Interviewer: The target is a CSD domain-containing protein, with this sequence: MSINGKVKWFNPTKGYGFIAREDSEKDVFVHSSAVQEANLELNEGDQISFDITETPKGNSAINLQKN

The starting minibinder is: LREAIEAFLKRFASMTPRDAVDFAKTEGARLYRAIARNKKVSAKATRKFAGAISNYIESAKILEDDEDALKDMKKRKVNDFQSVIDEIKEELDN

The two are predicted to dock like this:
Amino acid sequence: MSINGKVKWFNPTKGYGFIAREDSEKDVFVHSSAVQEANLELNEGDQISFDITETPKGNSAINLQKN
Amino acid sequence: LREAIEAFLKRFASMTPRDAVDFAKTEGARLYRAIARNKKVSAKATRKFAGAISNYIESAKILEDDEDALKDMKKRKVNDFQSVIDEIKEELDN
Repeated sequence: MSINGKVKWFNPTKGYGFIAREDSEKDVFVHSSAVQEANLELNEGDQISFDITETPKGNSAINLQKN
Repeated sequence: LREAIEAFLKRFASMTPRDAVDFAKTEGARLYRAIARNKKVSAKATRKFAGAISNYIESAKILEDDEDALKDMKKRKVNDFQSVIDEIKEELDN
């Protein structure tokens, strides 16, 4: 089940950003690799849907789709 | 409570990203409890403050191996804290 959120910010130079979740006050990390695999450009304020995958350091957004 | 919230943000902003993790876990938690007990502050604003604390702690863990990213992330999280604190201060003034 995918989650909806809004891109808080994405730093293409550093290769990461954060997404504000619609369903929670917790943000979700997103790495440039997931952005590239989705063939997207993320901009502040974009509405997106995504899945969360668990990594040893924490949760990360994958399977991104612009809404 | 107002003065404690303002002091928290000043100290958080002046710390290194790694020192700010321990500060958020200790002084942030203490301040959260004081906010939660205040009858003027809404449950929503209280949850936003708790969220800002946990977001910082989790973000610092994800970025722990990249010092430049960690510094950049902290600057942005200062803005998140400022926004929540402004909301709480407005509620305290009612």

Designer: All structures and outcomes here come from a model's predictions, not from measurements.

Interviewer: The first candidate changes the binder's lysine 61 to glycine, in helix 3. What happens?

Designer: Predicted affinity decreases. Lys61 rests against the target's Lys57, and with glycine the model cannot place the binder reliably. Losing the side chain may cost both that contact and some helix stability. The starting design stays.

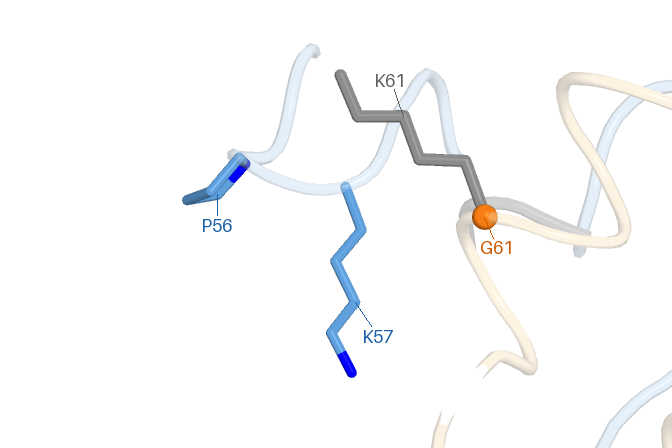
Binder lysine 61 to glycine near target Pro56 and Lys57, with the old side chain gray, the new one orange and target residues blue. Throughout, dashed lines are the polar contacts of just the one model drawn; the discussion ignores those that don't recur across predictions.

Interviewer: What about aspartate 68 to glutamate with aspartate 80 to tryptophan, both in helix 4?

Designer: That candidate comes out far behind in the prediction. Asp68 and Asp80 form salt bridges with the target's Lys14 and Lys8, respectively, and the variant has no dependable binding geometry. Trading a charge partner for a bulky ring could be the problem, but the two effects can't be separated.

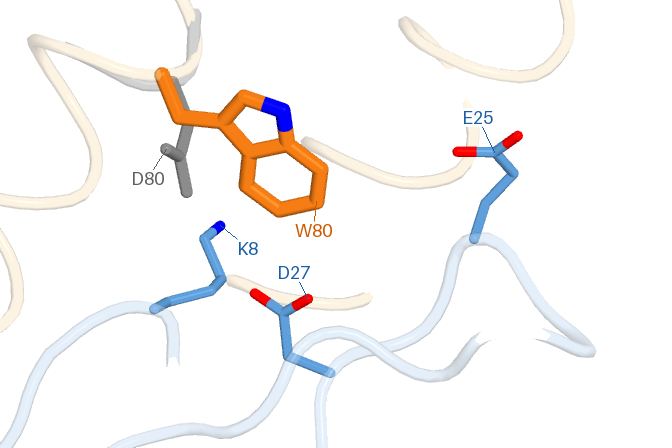
Binder aspartate 80 to tryptophan, overlaid on the earlier pose, near target Lys8, Glu25 and Asp27.

Interviewer: And arginine 76 to histidine with lysine 77 to arginine, in the same helix?

Designer: Predicted affinity increases greatly. His76 lies against the target's Trp9, as arginine did. Arg77 keeps lysine's salt bridge to target Asp27, still near the positive Lys8, and adds contact with Trp9, plausibly because its flat guanidinium group suits an aromatic ring. Elsewhere, binder Glu64 meets target Lys57 and binder Asp72 gains a hydrogen bond to target Asn11, though binder Ala69 loses its backbone bond to target Tyr16. Neither substitution earns the credit alone, and both go into the best design so far.

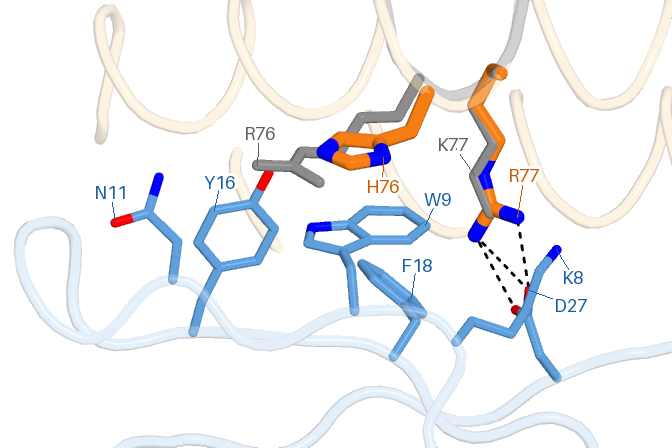
Binder arginine 76 to histidine and lysine 77 to arginine, near target Lys8, Trp9 and Asp27.

Interviewer: From that design, how does lysine 61 to glutamine fare?

Designer: It is tolerated, with essentially no change in predicted affinity. Glutamine still leans on the target's Lys57 and adds a hydrogen bond to its backbone. Together with the glycine result, this suggests that a helix-friendly side chain matters more here than positive charge. Lys61 is retained.

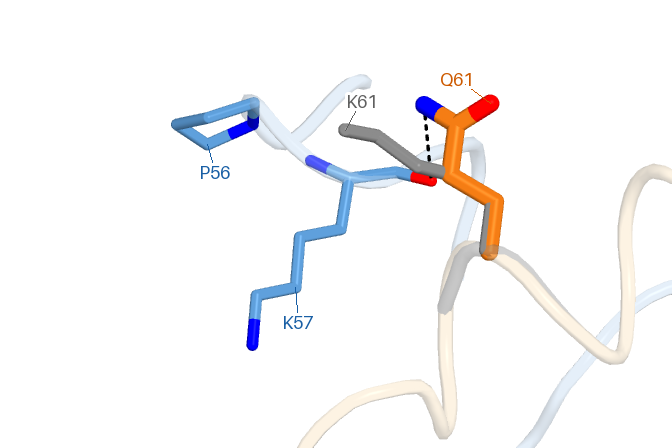
Binder lysine 61 to glutamine, beside target Pro56 and Lys57.

Interviewer: What do asparagine 55 to valine and serine 59 to proline do in helix 3?

Designer: The pair is predicted to bind far worse. Asn55 hydrogen-bonds to the target's backbone at Glu25 and Asp27, while Ser59 sits against target Phe18. No convincing complex emerges after the change. Valine's side chain cannot make those bonds and proline tends to break helices, so either could be responsible.

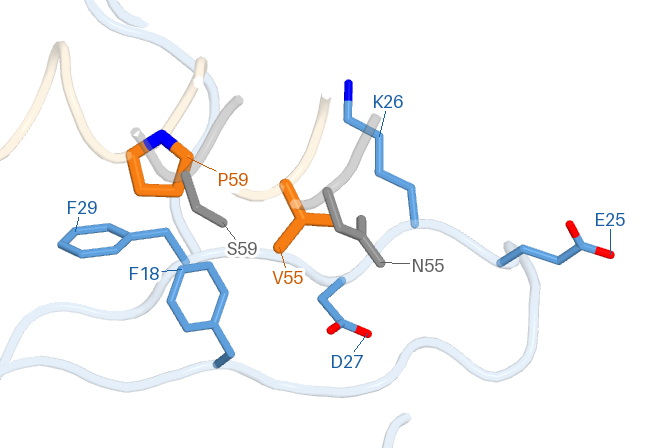
Binder asparagine 55 to valine and serine 59 to proline, near target Phe18, Glu25 and Asp27.

Interviewer: Suppose we change histidine 76 to lysine and arginine 77 to lysine?

Designer: That is far inferior by the score. Lys76 still touches the target's Trp9. Lys77 preserves the salt bridge to target Asp27 but gives up Trp9, and binder residues 62 to 64 also lose contacts. Positive charge alone seems insufficient at this pair of positions.

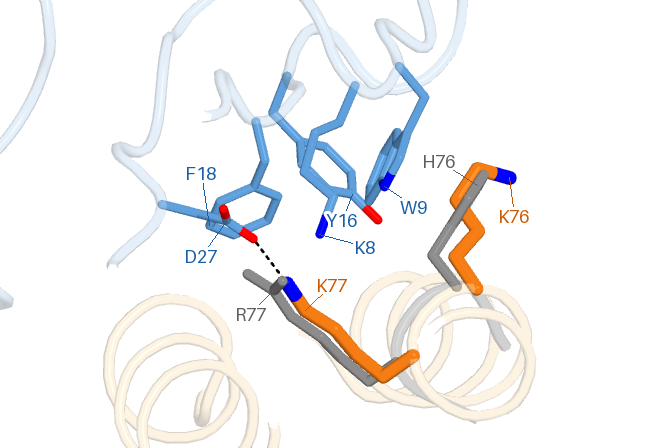
Binder histidine 76 to lysine and arginine 77 to lysine, near target Lys8, Trp9 and Asp27.

Interviewer: How about glutamate 64 to lysine, in the loop after helix 3, with arginine 77 to lysine?

Designer: Predicted affinity decreases sharply. Glu64 lay against the target's Lys57, whereas Lys64 finds no lasting partner, perhaps through charge repulsion. Position 77 again loses target Trp9 while holding Asp27. That fits a preference for arginine, although the loop substitution may contribute too.

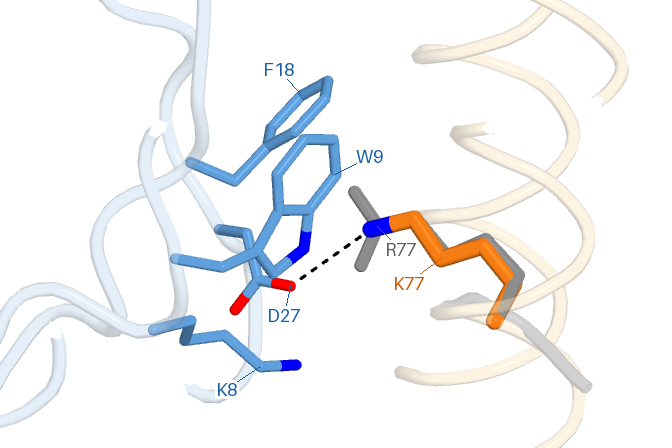
Binder arginine 77 to lysine, near target Lys8, Trp9, Phe18 and Asp27.

Interviewer: What does serine 59 to methionine do by itself?

Designer: It is predicted to be very damaging. Serine touches only the target's Phe18, while methionine also reaches Val28 and Phe29. Meanwhile binder Asp72 loses its hydrogen bond to target Asn11 and its packing against Tyr16, and binder Glu64 leaves target Lys57. The longer side chain may shift the binder, gaining local contact at the expense of the wider fit.

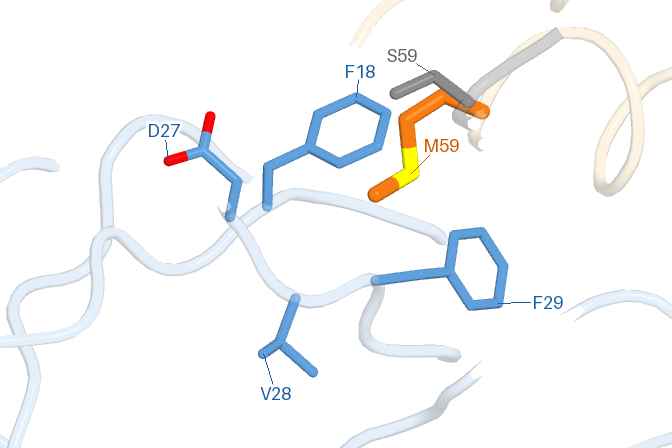
Binder serine 59 to methionine, beside target Phe18, Val28 and Phe29.

Interviewer: And histidine 76 to leucine with arginine 77 to tyrosine?

Designer: This candidate falls far behind in the prediction. His76 and Arg77 both contact the target's Trp9, but with the replacements the binder's placement is uncertain. Tyrosine cannot reproduce arginine's salt bridge to target Asp27, and leucine lacks histidine's polar ring. Either loss might matter.

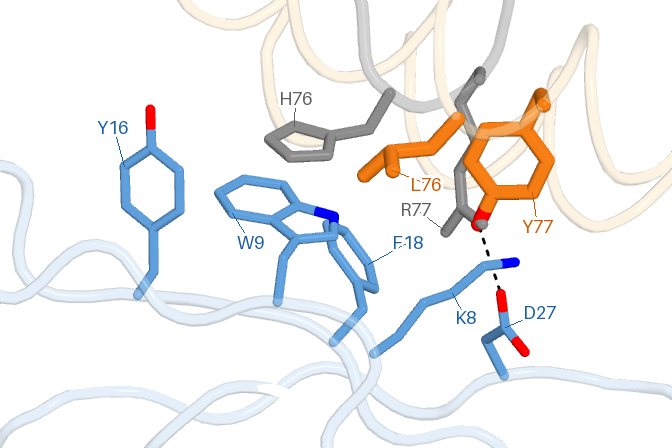
Binder histidine 76 to leucine and arginine 77 to tyrosine, near target Trp9 and Asp27.

Interviewer: What if the only substitution is histidine 76 to glutamate?

Designer: It is predicted to bind much worse. Glutamate still touches the target's Trp9, but nearby binder Asp72 loses its hydrogen bonds to target Asn11 and Tyr16 and forms a salt bridge with Lys14. An extra negative charge one helical turn away may disturb that network. Simply reaching Trp9 appears not to be enough.

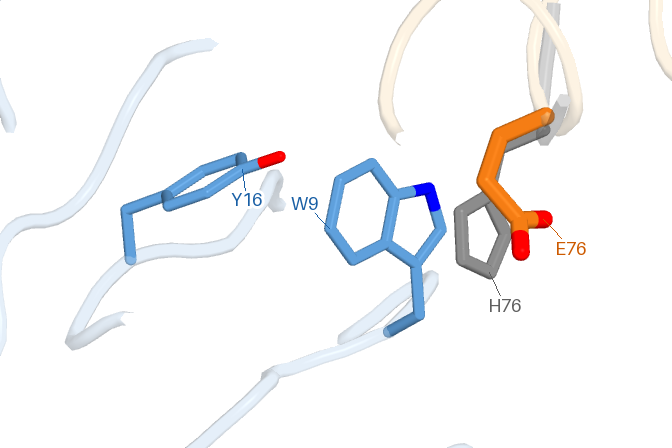
Binder histidine 76 to glutamate, beside target Trp9 and Tyr16.

Interviewer: And arginine 77 to tyrosine alone?

Designer: By the score, it is markedly inferior. The salt bridge to the target's Asp27 becomes a hydrogen bond, and contact with Trp9 disappears. Binder Ile62 and Leu63 lose some packing too. Removing a positive charge near target Lys8 evidently doesn't compensate. Arginine probably suits this spot because it serves both the acid and the ring.

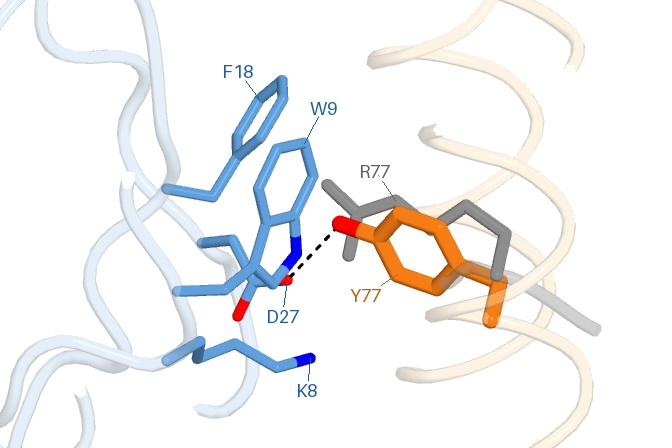
Binder arginine 77 to tyrosine, near target Lys8, Trp9 and Asp27.

Interviewer: Staying in helix 4, what comes of aspartate 72 to leucine?

Designer: There is a large decrease in predicted affinity. Aspartate hydrogen-bonds to the target's Asn11 and Tyr16 and lies against Lys14. Leucine touches target Trp9 and Asn11 instead, but its side chain has no hydrogen-bonding atoms. This part of the aromatic surface seems to need a polar partner.

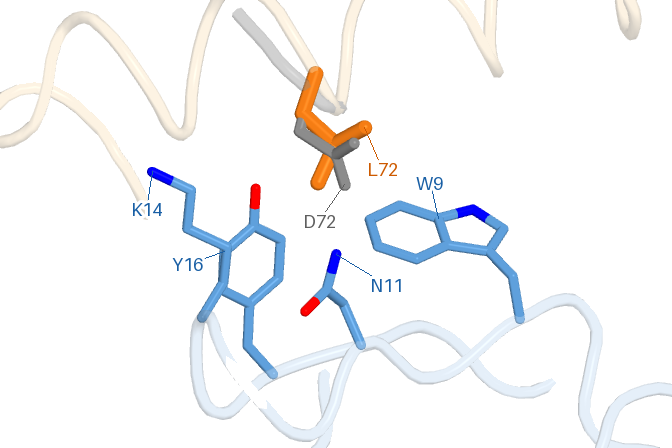
Binder aspartate 72 to leucine, among target Trp9, Asn11, Lys14 and Tyr16.

Interviewer: Back in helix 3, how do glutamate 58 to tryptophan and serine 59 to tyrosine fare?

Designer: Together they are predicted to be severely damaging. Glu58 formed a salt bridge with the target's Lys26, and Ser59 fitted against Phe18. The model offers no trustworthy arrangement for the variant. The lost charge could explain it, as could crowding at 59, which would agree with the methionine result.

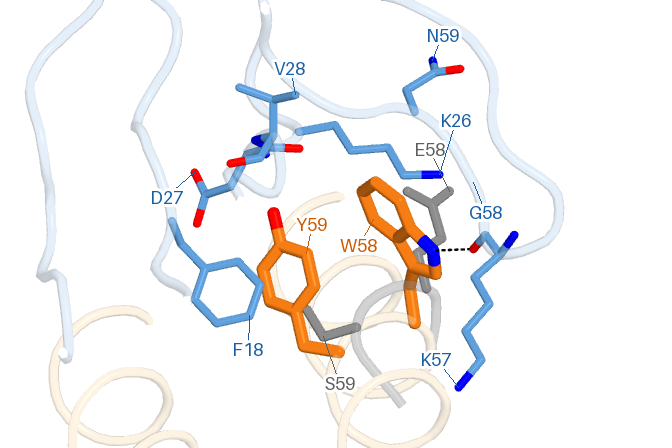
Binder glutamate 58 to tryptophan and serine 59 to tyrosine, near target Phe18, Lys26 and Lys57.

Interviewer: What about isoleucine 62 to aspartate, further along that helix?

Designer: It comes out behind in the prediction. Isoleucine nestles against the target's Phe29, Lys57 and Gly58, and aspartate keeps only Phe29. A short, charged side chain is probably a poor match for that ring and the adjoining loop. A salt bridge gained between binder Asp68 and target Lys14 doesn't offset the loss.

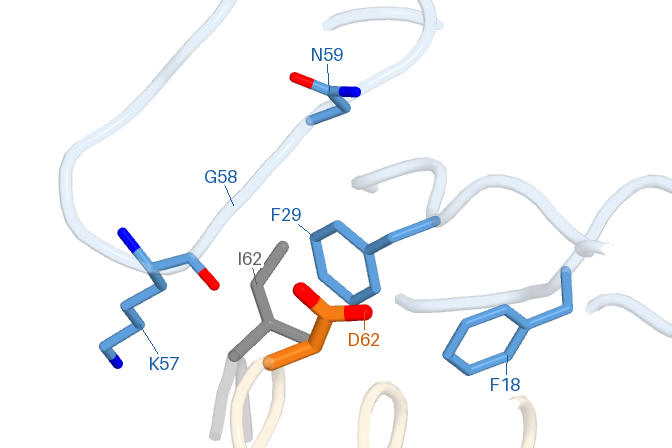
Binder isoleucine 62 to aspartate, beside target Phe29, Lys57 and Gly58.

Interviewer: And isoleucine 62 to tryptophan?

Designer: Predicted affinity is about level. Tryptophan keeps isoleucine's partners and extends to the target's Phe18, Thr55 and Ser60. However, binder Leu63 loses target Phe29 and binder Glu64 loses target Lys57, so gains and losses may cancel. There seems to be room for a large hydrophobic group, but the best design so far keeps Ile62.

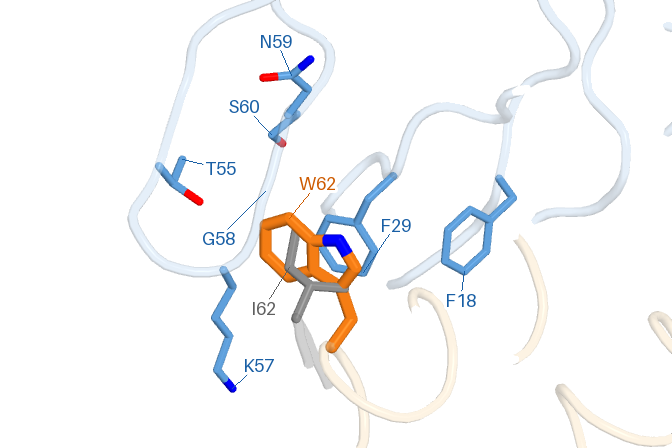
Binder isoleucine 62 to tryptophan, among target Phe18, Phe29, Thr55, Lys57 and Ser60.

Interviewer: What happens with glycine 51 to valine, earlier in helix 3?

Designer: This candidate is predicted to bind better. Glycine only grazes the target's Glu25, whereas valine settles against both Glu25 and Lys26. Binder Arg47 also gains a salt bridge to that glutamate, though binder Asn55 gives up its bond to the Glu25 backbone and its contact with Lys26. Valine may fill a gap, and replacing glycine may steady the helix. The substitution is carried forward.

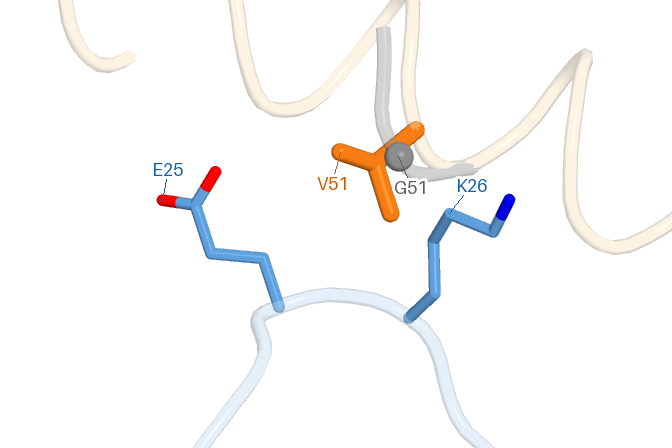
Binder glycine 51 to valine, beside target Glu25 and Lys26.

Interviewer: Which design is best overall?

Designer: The one combining glycine 51 to valine, arginine 76 to histidine and lysine 77 to arginine. It comes out far ahead of the start in the prediction, with a confidently modelled interface.

Its sequence is: LREAIEAFLKRFASMTPRDAVDFAKTEGARLYRAIARNKKVSAKATRKFAVAISNYIESAKILEDDEDALKDMKKHRVNDFQSVIDEIKEELDN

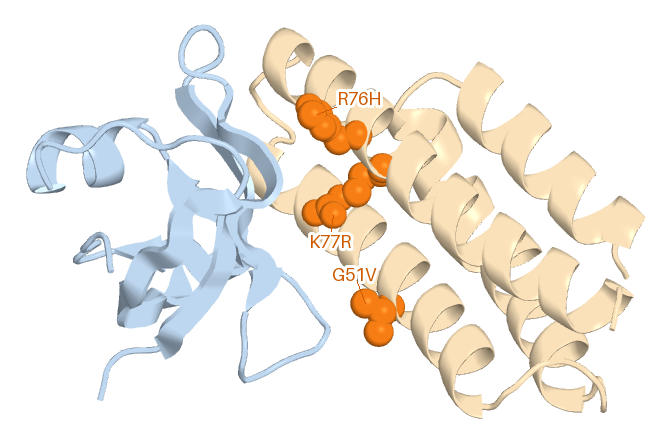
The whole final complex, with the target pale blue, the binder pale orange and side chains that differ from the start as orange spheres.

Interviewer: So what does this target want from a binder?

Designer: The predictions favor two helices covering the target's aromatic strand residues, Trp9, Tyr16, Phe18 and Phe29, with polar partners around them. On helix 4, they favor histidine at 76 and arginine at 77 against target Trp9, with the arginine also pairing with Asp27. Aspartate at 72 supplies hydrogen bonds to target Asn11 and Tyr16.

On helix 3, they favor a small serine at 59, a hydrophobic side chain at 62, lysine or glutamine at 61, and valine over glycine at 51. Binder Asn55 holds the target's backbone, while binder Arg47, Glu58, Asp65 and Asp80 pair with target Glu25, Lys26, Lys57 and Lys8, respectively, though no candidate isolates their contributions.

The predictions argue against bulk at 59, glycine at 61, acids at 62 or 76, leucine at 72 and tyrosine at 77. Lysine at 77 and proline at 59 also look unfavorable, but only from paired substitutions. Added contact seems most promising at the edge of the interface, where it can leave the central packing and hydrogen bonds intact.